The target is a dUTPase family protein from Clostridium: MFVNDLFKEQKEFDEKLRINPELTEYKIKARKNLELHVKLSDLANATQCFAYTEDVLPSINDTTIFSKYLDCLRQVLSIGITNHYDNLAELFAQPTEDCLSDQFLNLYIDINDLIISRSEDHFKTLFEDLLTLGSTLGFSEDKIKGGLEKTFN

The starting binder is a nanobody (VHH): DVQLVESGGGLVQAGGSLRLSCAASGFTFSKAVMYWGRQAPGKGREWVSFITTKSGKTAYASSVKGRFTISRDNAKNTLYLQMNNLKPEDTALYYCAKRSRIFGRRHESWGQGTQVTVSS

Structure prediction before any mutation:
Amino acid sequence: MFVNDLFKEQKEFDEKLRINPELTEYKIKARKNLELHVKLSDLANATQCFAYTEDVLPSINDTTIFSKYLDCLRQVLSIGITNHYDNLAELFAQPTEDCLSDQFLNLYIDINDLIISRSEDHFKTLFEDLLTLGSTLGFSEDKIKGGLEKTFN
Amino acid sequence: DVQLVESGGGLVQAGGSLRLSCAASGFTFSKAVMYWGRQAPGKGREWVSFITTKSGKTAYASSVKGRFTISRDNAKNTLYLQMNNLKPEDTALYYCAKRSRIFGRRHESWGQGTQVTVSS
């Protein structure tokens, strides 16, 4: 997936945000990281991928799952801009045999790895694992790009 | 110790073909997701192709799709990259890599690489 234009559109979107003037840049970055955890958990809730008891029957809405997935992608784009990783050209949804719940666990680890040890490699890992999750959820590259473009307008 | 040894590089004219090999040792090859990557002079590393374990699912960078074919021989612990219709922009150091997760963290092991030079 080519990501250059996505970073450009997200940057334009972020420049229009009304930011709390009492927050330092450091605190804004910290809150962006926390919000990614929240958005990832919202997506996990939408999929019910953590259910393991017989008492819970998942109520699944593909439109809601897709909306929550795009929320995660936009947050990762925004974090990449803040950390100056917006020069990346192409990233890949990598083939995987991991189940959905294991992919979520890996994503939580990826977020924390980026927080603890900020690097382009950790950011690429997070972004590519999120693209891989989209493939597991059945979202095509064209569907994802089309959905993101609608959210920028 | 994980060892990845690439071979099969060389000088080739544009439109030509090469087949790269990667001999793997020090891990269970059949359980590893394997990669080819490349690095052109003065540029960053880029991913070329991936192949999964049992299902053998593959993916390719858009710049090489339809020209390159990744394959693996689990009995010989060998990864392959068939490169057809080579272009000057394919000139790079080509390396194989193993991706794993250690306690959920992504870890990559890389070979030393084999040089491919495509003349016009």

The site has two parts. A target loop running from E90 to E97 offers F92, Q94 and P95 for packing and ends in an acidic side chain. Beside it, the target's helices present the acidic D110, D113, E128 and D129. The starting nanobody meets the loop mainly with CDR2 and nearby framework residues, while its CDR3 arginines R101, R105 and R106 reach the helices.

Residues are numbered sequentially along each chain, not by an antibody scheme. Every structure and binding outcome here is a computed prediction, with nothing measured. Each trial is compared with the parent, the best design so far.

Trial 1 combines S55->R, R105->N and R106->N, and against the parent the variant ranks lower for predicted binding. In the parent, S55 makes a backbone hydrogen bond to target E97, R105 forms a salt bridge with target D113, and R106 pairs with target E128 and D129. Asparagine is shorter than arginine and neutral, so lost charge pairing is a plausible cause. The variant cannot be placed reliably on the target, leaving its own contacts unknown.

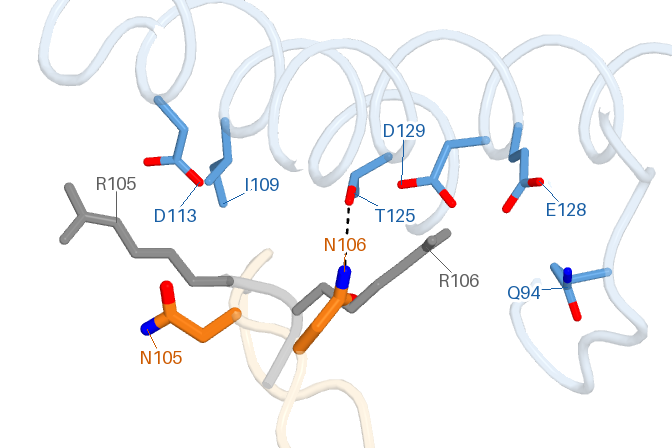
R105->N and R106->N near target D113, E128 and D129, with old side chains gray, new ones orange and target residues blue. The close-ups each come from a single predicted structure, whose polar contacts are dashed; the description keeps to bonds found in a majority of the models.

Trial 2 makes the substitutions F50->H, T58->S and R105->P, and the predicted outcome is a decline in binding. The parent's F50 rests against target Q94 and P95, whereas T58 has no lasting contact. No dependable pose emerges, but proline removes the charge facing target D113 and may also constrain the CDR3 backbone.

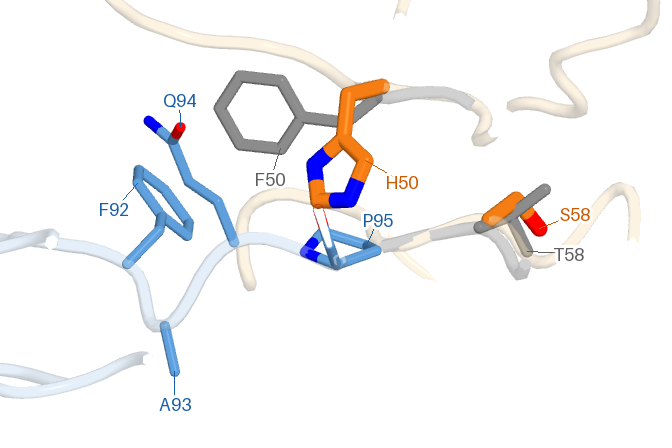
F50->H and T58->S, overlaid on the parent's pose beside target F92, Q94 and P95.

In trial 3, F103->P and R106->L compromise predicted affinity. Binder F103 only grazes target I109, while R106 lies against target T125 in addition to making its salt bridges. Leucine could supply packing but nothing polar, which may matter on this acidic surface. How the variant would sit is uncertain.

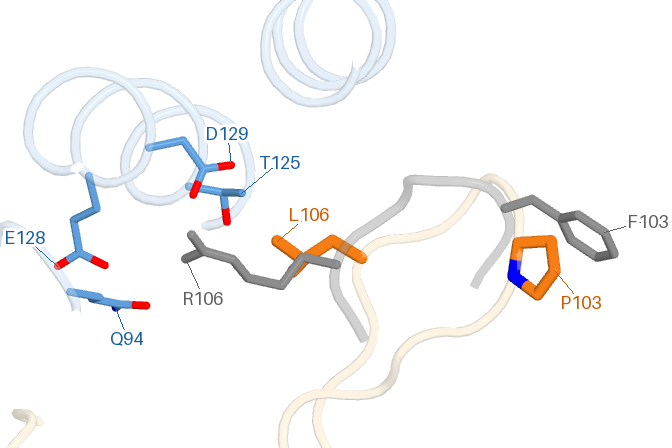
R106->L and F103->P, overlaid on the parent's pose with target T125, E128 and D129.

The trial 4 variant, with T53->S, R99->Q and R106->A, ranks below the parent for modelled binding. The parent's T53 and R99 hydrogen-bond to target E97 and Q94, respectively. Serine and glutamine could in principle do likewise, whereas alanine has neither the reach nor the charge of R106. That makes R106->A a reasonable suspect, though there is no trustworthy pose to confirm it.

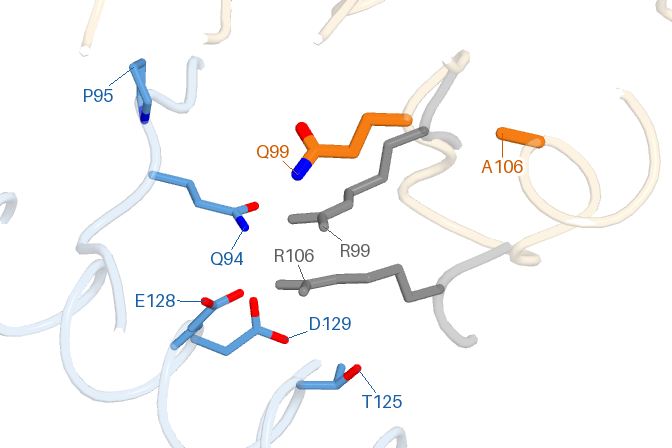
R106->A and R99->Q, overlaid on the parent's pose near target Q94, T125 and D129.

Trial 5 introduces T53->G, S55->T and R99->I, and predicted binding is about unchanged. The hydrogen bonds from these positions to target E97 and Q94 disappear, and none of the new residues makes a persistent contact. Binder Y35, in CDR1, gains packing against target Q94. Either this compensates or the lost bonds contribute little, as often happens when water can take their place. The parent is retained.

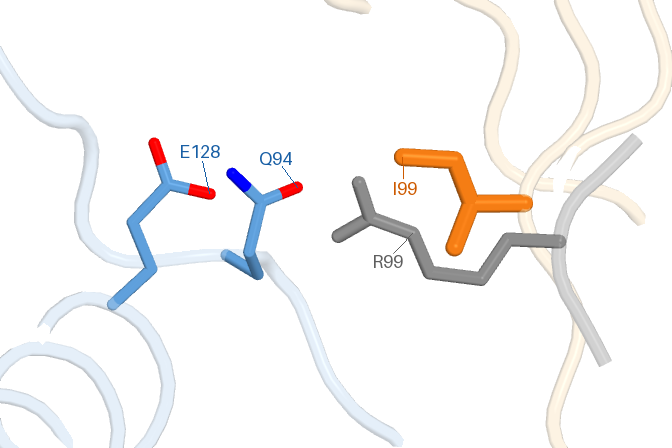
R99->I with target Q94 and E128.

In trial 6, F50->Y and R101->K weaken computed affinity. Both look conservative, yet the variant has no well-defined pose. The parent's R101 leans on target N106 and bridges target D110 and D129, an arrangement that lysine's single amine may reproduce poorly. Tyrosine also adds a hydroxyl that must be accommodated near the target loop, so either substitution could be responsible.

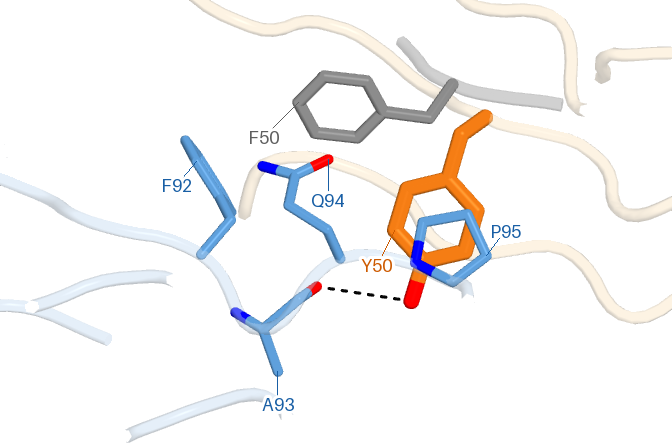
F50->Y beside target F92, A93, Q94 and P95.

Trial 7 tests T52->N, T53->H and R99->H, and this variant ranks lower than the parent in predicted binding. Binder T52 normally sits against target P95, next to the hydrogen bond from T53 to target E97. A more polar asparagine and a bulkier histidine may fit this stretch poorly, although the new contacts cannot be established.

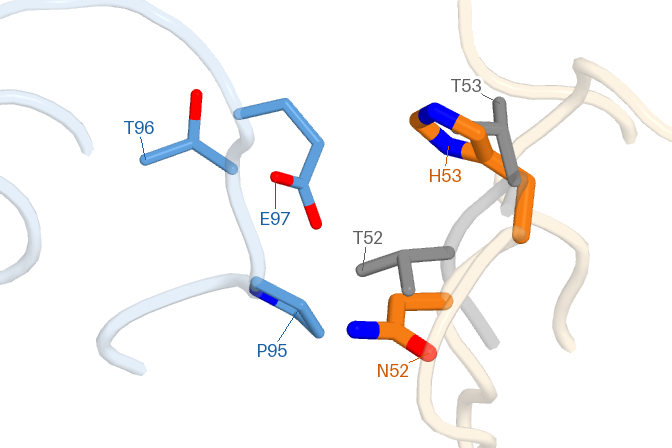
T52->N and T53->H along target P95, T96 and E97.

Trial 8 brings A59->Y in CDR2 and G104->L in CDR3, and the result is a decline in modelled binding. The parent's A59 brushes target P95, and G104 lightly touches target N106 and I109. A light contact does not guarantee spare room: larger side chains may crowd the interface, and replacing glycine restricts the backbone. Without a reliable pose, both remain guesses.

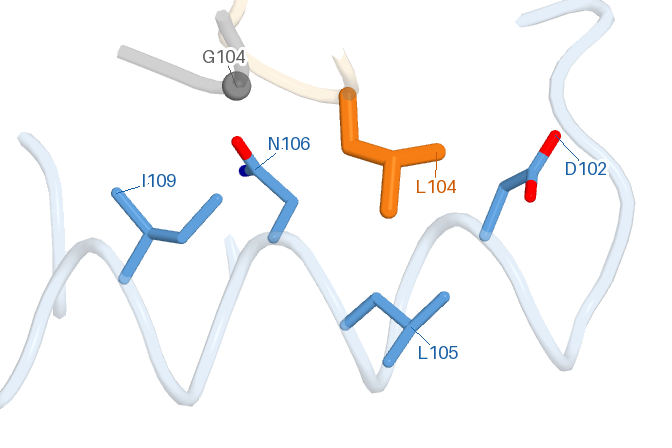
G104->L near target L105, N106 and I109.

In trial 9, F50->R and R101->A reduce expected affinity, and the variant finds no convincing placement. Alanine cannot maintain the salt bridges from R101 to target D110 and D129, while arginine puts a charge where a nonpolar ring meets target P95. The binder's net charge is the same, suggesting that where a charge sits matters.

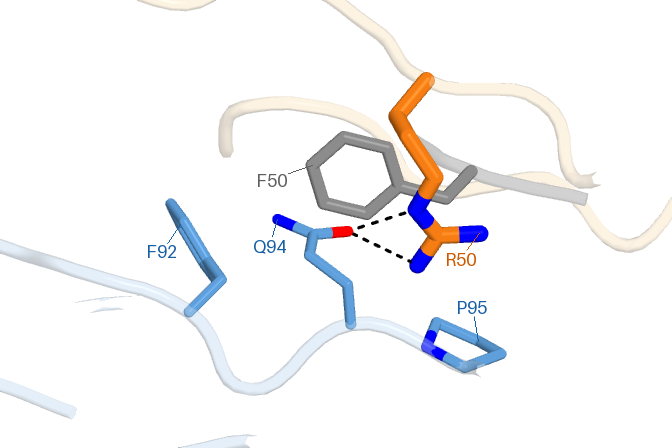
F50->R beside target F92, Q94 and P95.

The trial 10 variant carries T53->S, F103->G and E108->D, and it ranks above the parent for predicted binding. S53 preserves the hydrogen bond to target E97 and adds one through the backbone, and binder V33 now packs against that glutamate too. G103 still only skims target I109, and binder position 108 has no stable contact before or after. A closer fit around target E97 may explain the gain, but altered CDR3 flexibility could contribute. All three substitutions are carried forward.

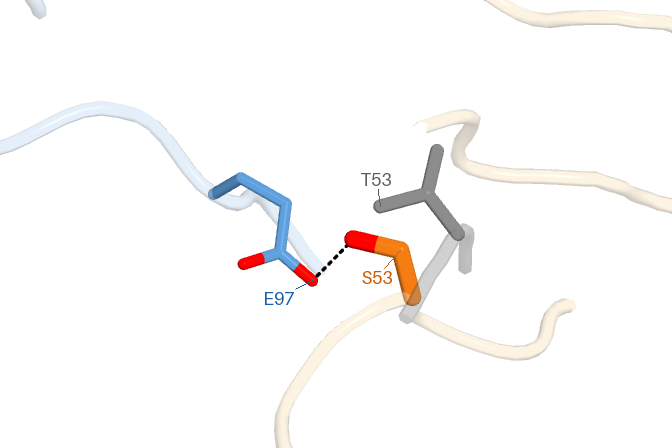
T53->S with target E97.

Trial 11 makes F50->Q and S55->T, and the predicted outcome is a large improvement in binding. Q50 keeps the packing against target P95 and also hydrogen-bonds to its backbone, which a phenylalanine side chain cannot do. T55 makes a backbone hydrogen bond to target E97, where S55 in this parent has no consistent contact.

Neighbouring contacts shift as well. Binder W47 gains packing against target Q94 and binder T52 against target T96 and E97, while binder V33 loses its packing. CDR2 appears to follow the target loop more closely, though the credit cannot be divided between the substitutions. This variant becomes the parent.

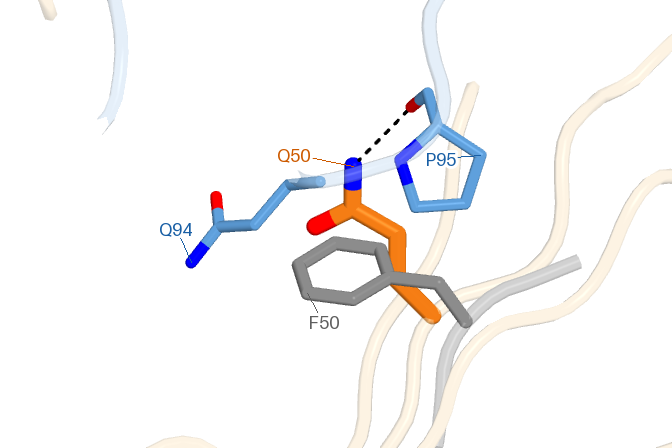
F50->Q beside target Q94 and P95.

In trial 12, S53->L, R105->N and R106->Y severely compromise predicted affinity. In the parent, these positions hydrogen-bond to target E97 and form salt bridges with target D113 and D129, respectively. Leucine's side chain cannot hydrogen-bond, and neither CDR3 replacement is charged. No credible pose results, perhaps because both parts of the interface are disturbed at once.

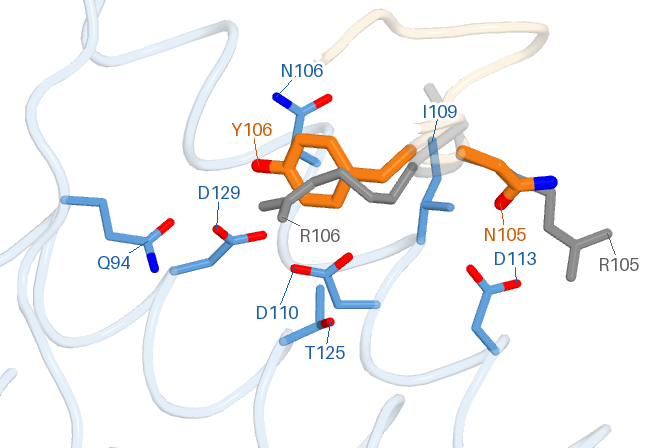
R106->Y and R105->N, overlaid on the parent's pose near target D113, T125 and D129.

Trial 13 combines G104->R, R105->K and R106->N, and the variant ranks far below the parent for computed binding. The segment keeps its net charge, but a long side chain replaces the glycine beside target N106 and I109, and the arginines paired with target D113 and D129 are gone. The pose is unresolved, so crowding and misplaced charge are only possible explanations.

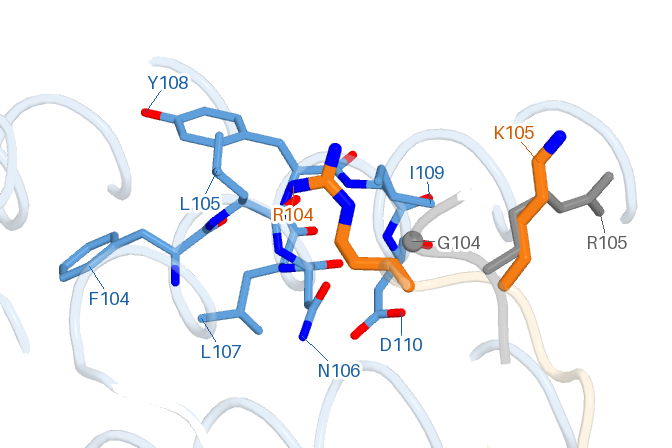
G104->R and R105->K, overlaid on the parent's pose by target N106, I109 and D110.

Trial 14 introduces V33->L, T55->A and R106->G, and modelled binding declines steeply. The parent's V33 makes only glancing contact with target P95 and E97, T55 has its backbone hydrogen bond to target E97, and R106 pairs with target D129. Glycine removes that pairing and may loosen CDR3, while the other substitutions could unsettle the fit to the loop. The variant's own contacts are uncertain.

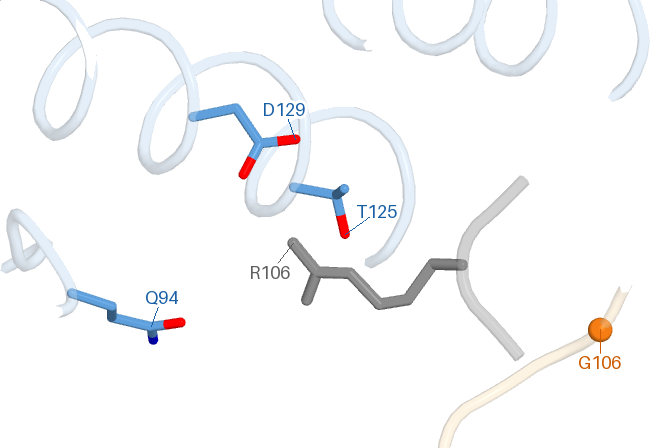
R106->G, overlaid on the parent's pose with target Q94, T125 and D129.

In trial 15, S53->G, R99->V and R105->T boost predicted affinity. G53 gives up the hydrogen bond to target E97, and V99 the one to target Q94. T105 still packs against target D113, exchanging a salt bridge for a hydrogen bond.

Other binder residues appear to compensate. T55 adds a hydrogen bond to target E97, Q50 packs against target Q94, and R106 leaves target D129 to hydrogen-bond with that same glutamine. The smaller side chains may permit this rearrangement, consistent with the tolerance of glycine at binder position 53 and isoleucine at 99 in trial 5. The variant is adopted as the parent.

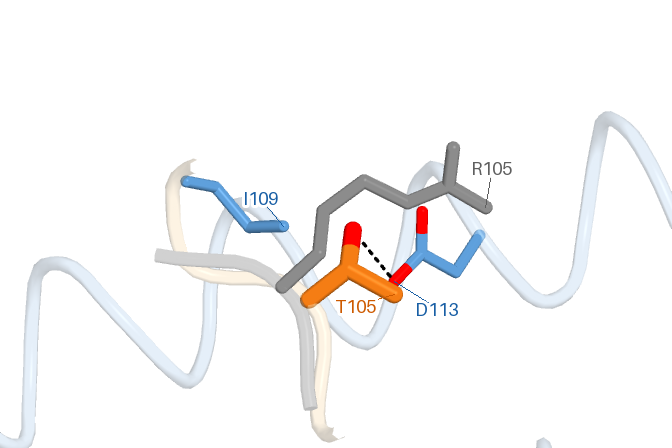
R105->T with target I109 and D113.

The trial 16 variant, with K31->R, Q50->Y and G104->T, ranks far lower than the parent for predicted binding. Binder K31 and G104 touch the target only lightly, but Q50 packs against target Q94 and P95 and hydrogen-bonds to the proline's backbone. A rigid tyrosine is unlikely to match that geometry, and threonine may strain CDR3. No firm pose is available to distinguish these effects.

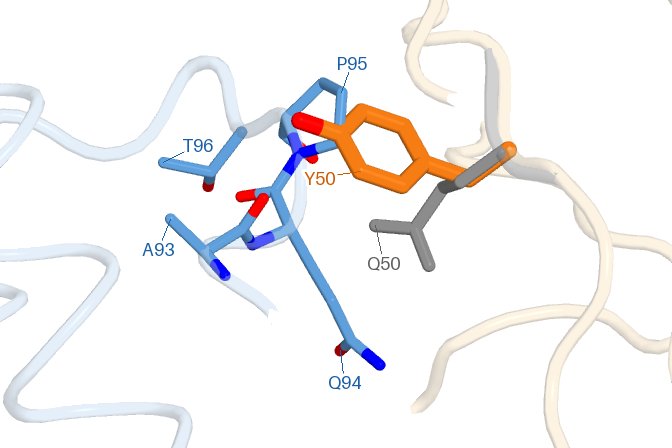
Q50->Y, overlaid on the parent's pose beside target Q94, P95 and T96.

Trial 17 makes K31->D, Q50->M and R101->G, and the outcome is a large decline in expected binding. Methionine resembles glutamine in size but cannot donate a hydrogen bond to the backbone of target P95. Glycine forfeits the salt bridges to target D110 and D129, and aspartate brings negative charge near target E97. Any of these could contribute, and the variant cannot be positioned with confidence. The parent stands.

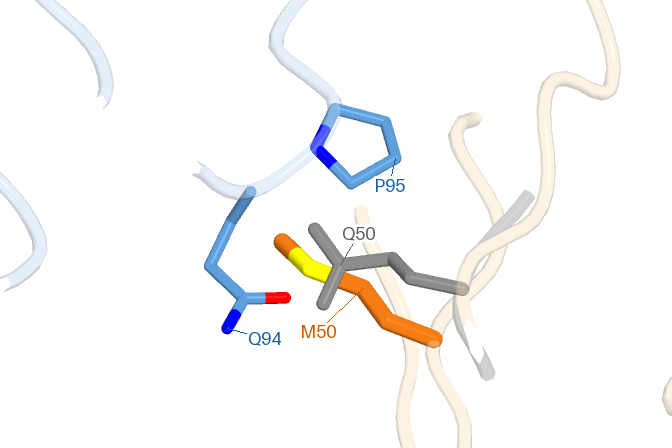
Q50->M beside target Q94 and P95.

The best design overall comes from trial 15: DVQLVESGGGLVQAGGSLRLSCAASGFTFSKAVMYWGRQAPGKGREWVSQITGKTGKTAYASSVKGRFTISRDNAKNTLYLQMNNLKPEDTALYYCAKVSRIGGTRHDSWGQGTQVTVSS

It differs from the start by F50->Q, T53->G, S55->T, R99->V, F103->G, R105->T and E108->D. It ranks far above the starting nanobody for predicted binding, and its interface is modelled with confidence.

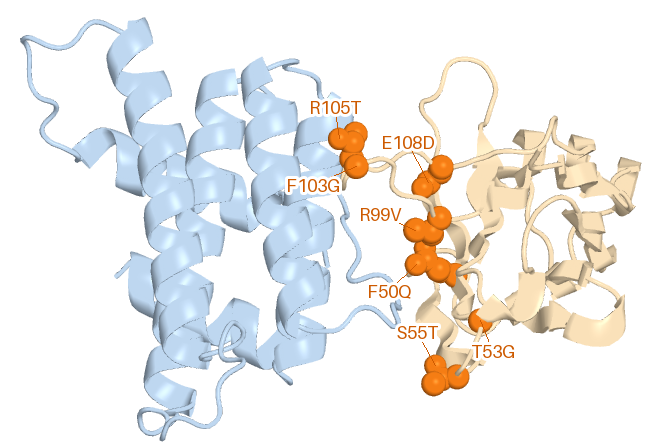
The whole final complex, with the target pale blue, the binder pale orange and side chains that differ from the start as orange spheres.

Along the target loop, the predictions favor close packing combined with well-placed hydrogen bonds. Binder position 50 suits glutamine, which both packs against target P95 and bonds to its backbone. Binder T52 lies along target P95 to E97, K54 and T55 hydrogen-bond to target E97, and position 53 does best when small. Binder K57 and A59 also meet target P95. The framework contributes too, with W47 and A61 against target F92, and S62 against target F2 and E90.

On the helical side, the predictions favor arginine at binder position 101, bridging target D110 and D129, and at 106, which in the best design meets target Q94 and T125. Other arginines are replaceable: threonine at 105 can engage target D113, and position 99 accepts a branched nonpolar residue.

The changes to avoid are replacing binder R101 or R106, enlarging G104, putting bulky residues at 53, and placing histidine, tyrosine, arginine or methionine at 50. Every variant with one of these is predicted to bind less well than its parent, although each also carries other substitutions, so these preferences are inferred from combinations.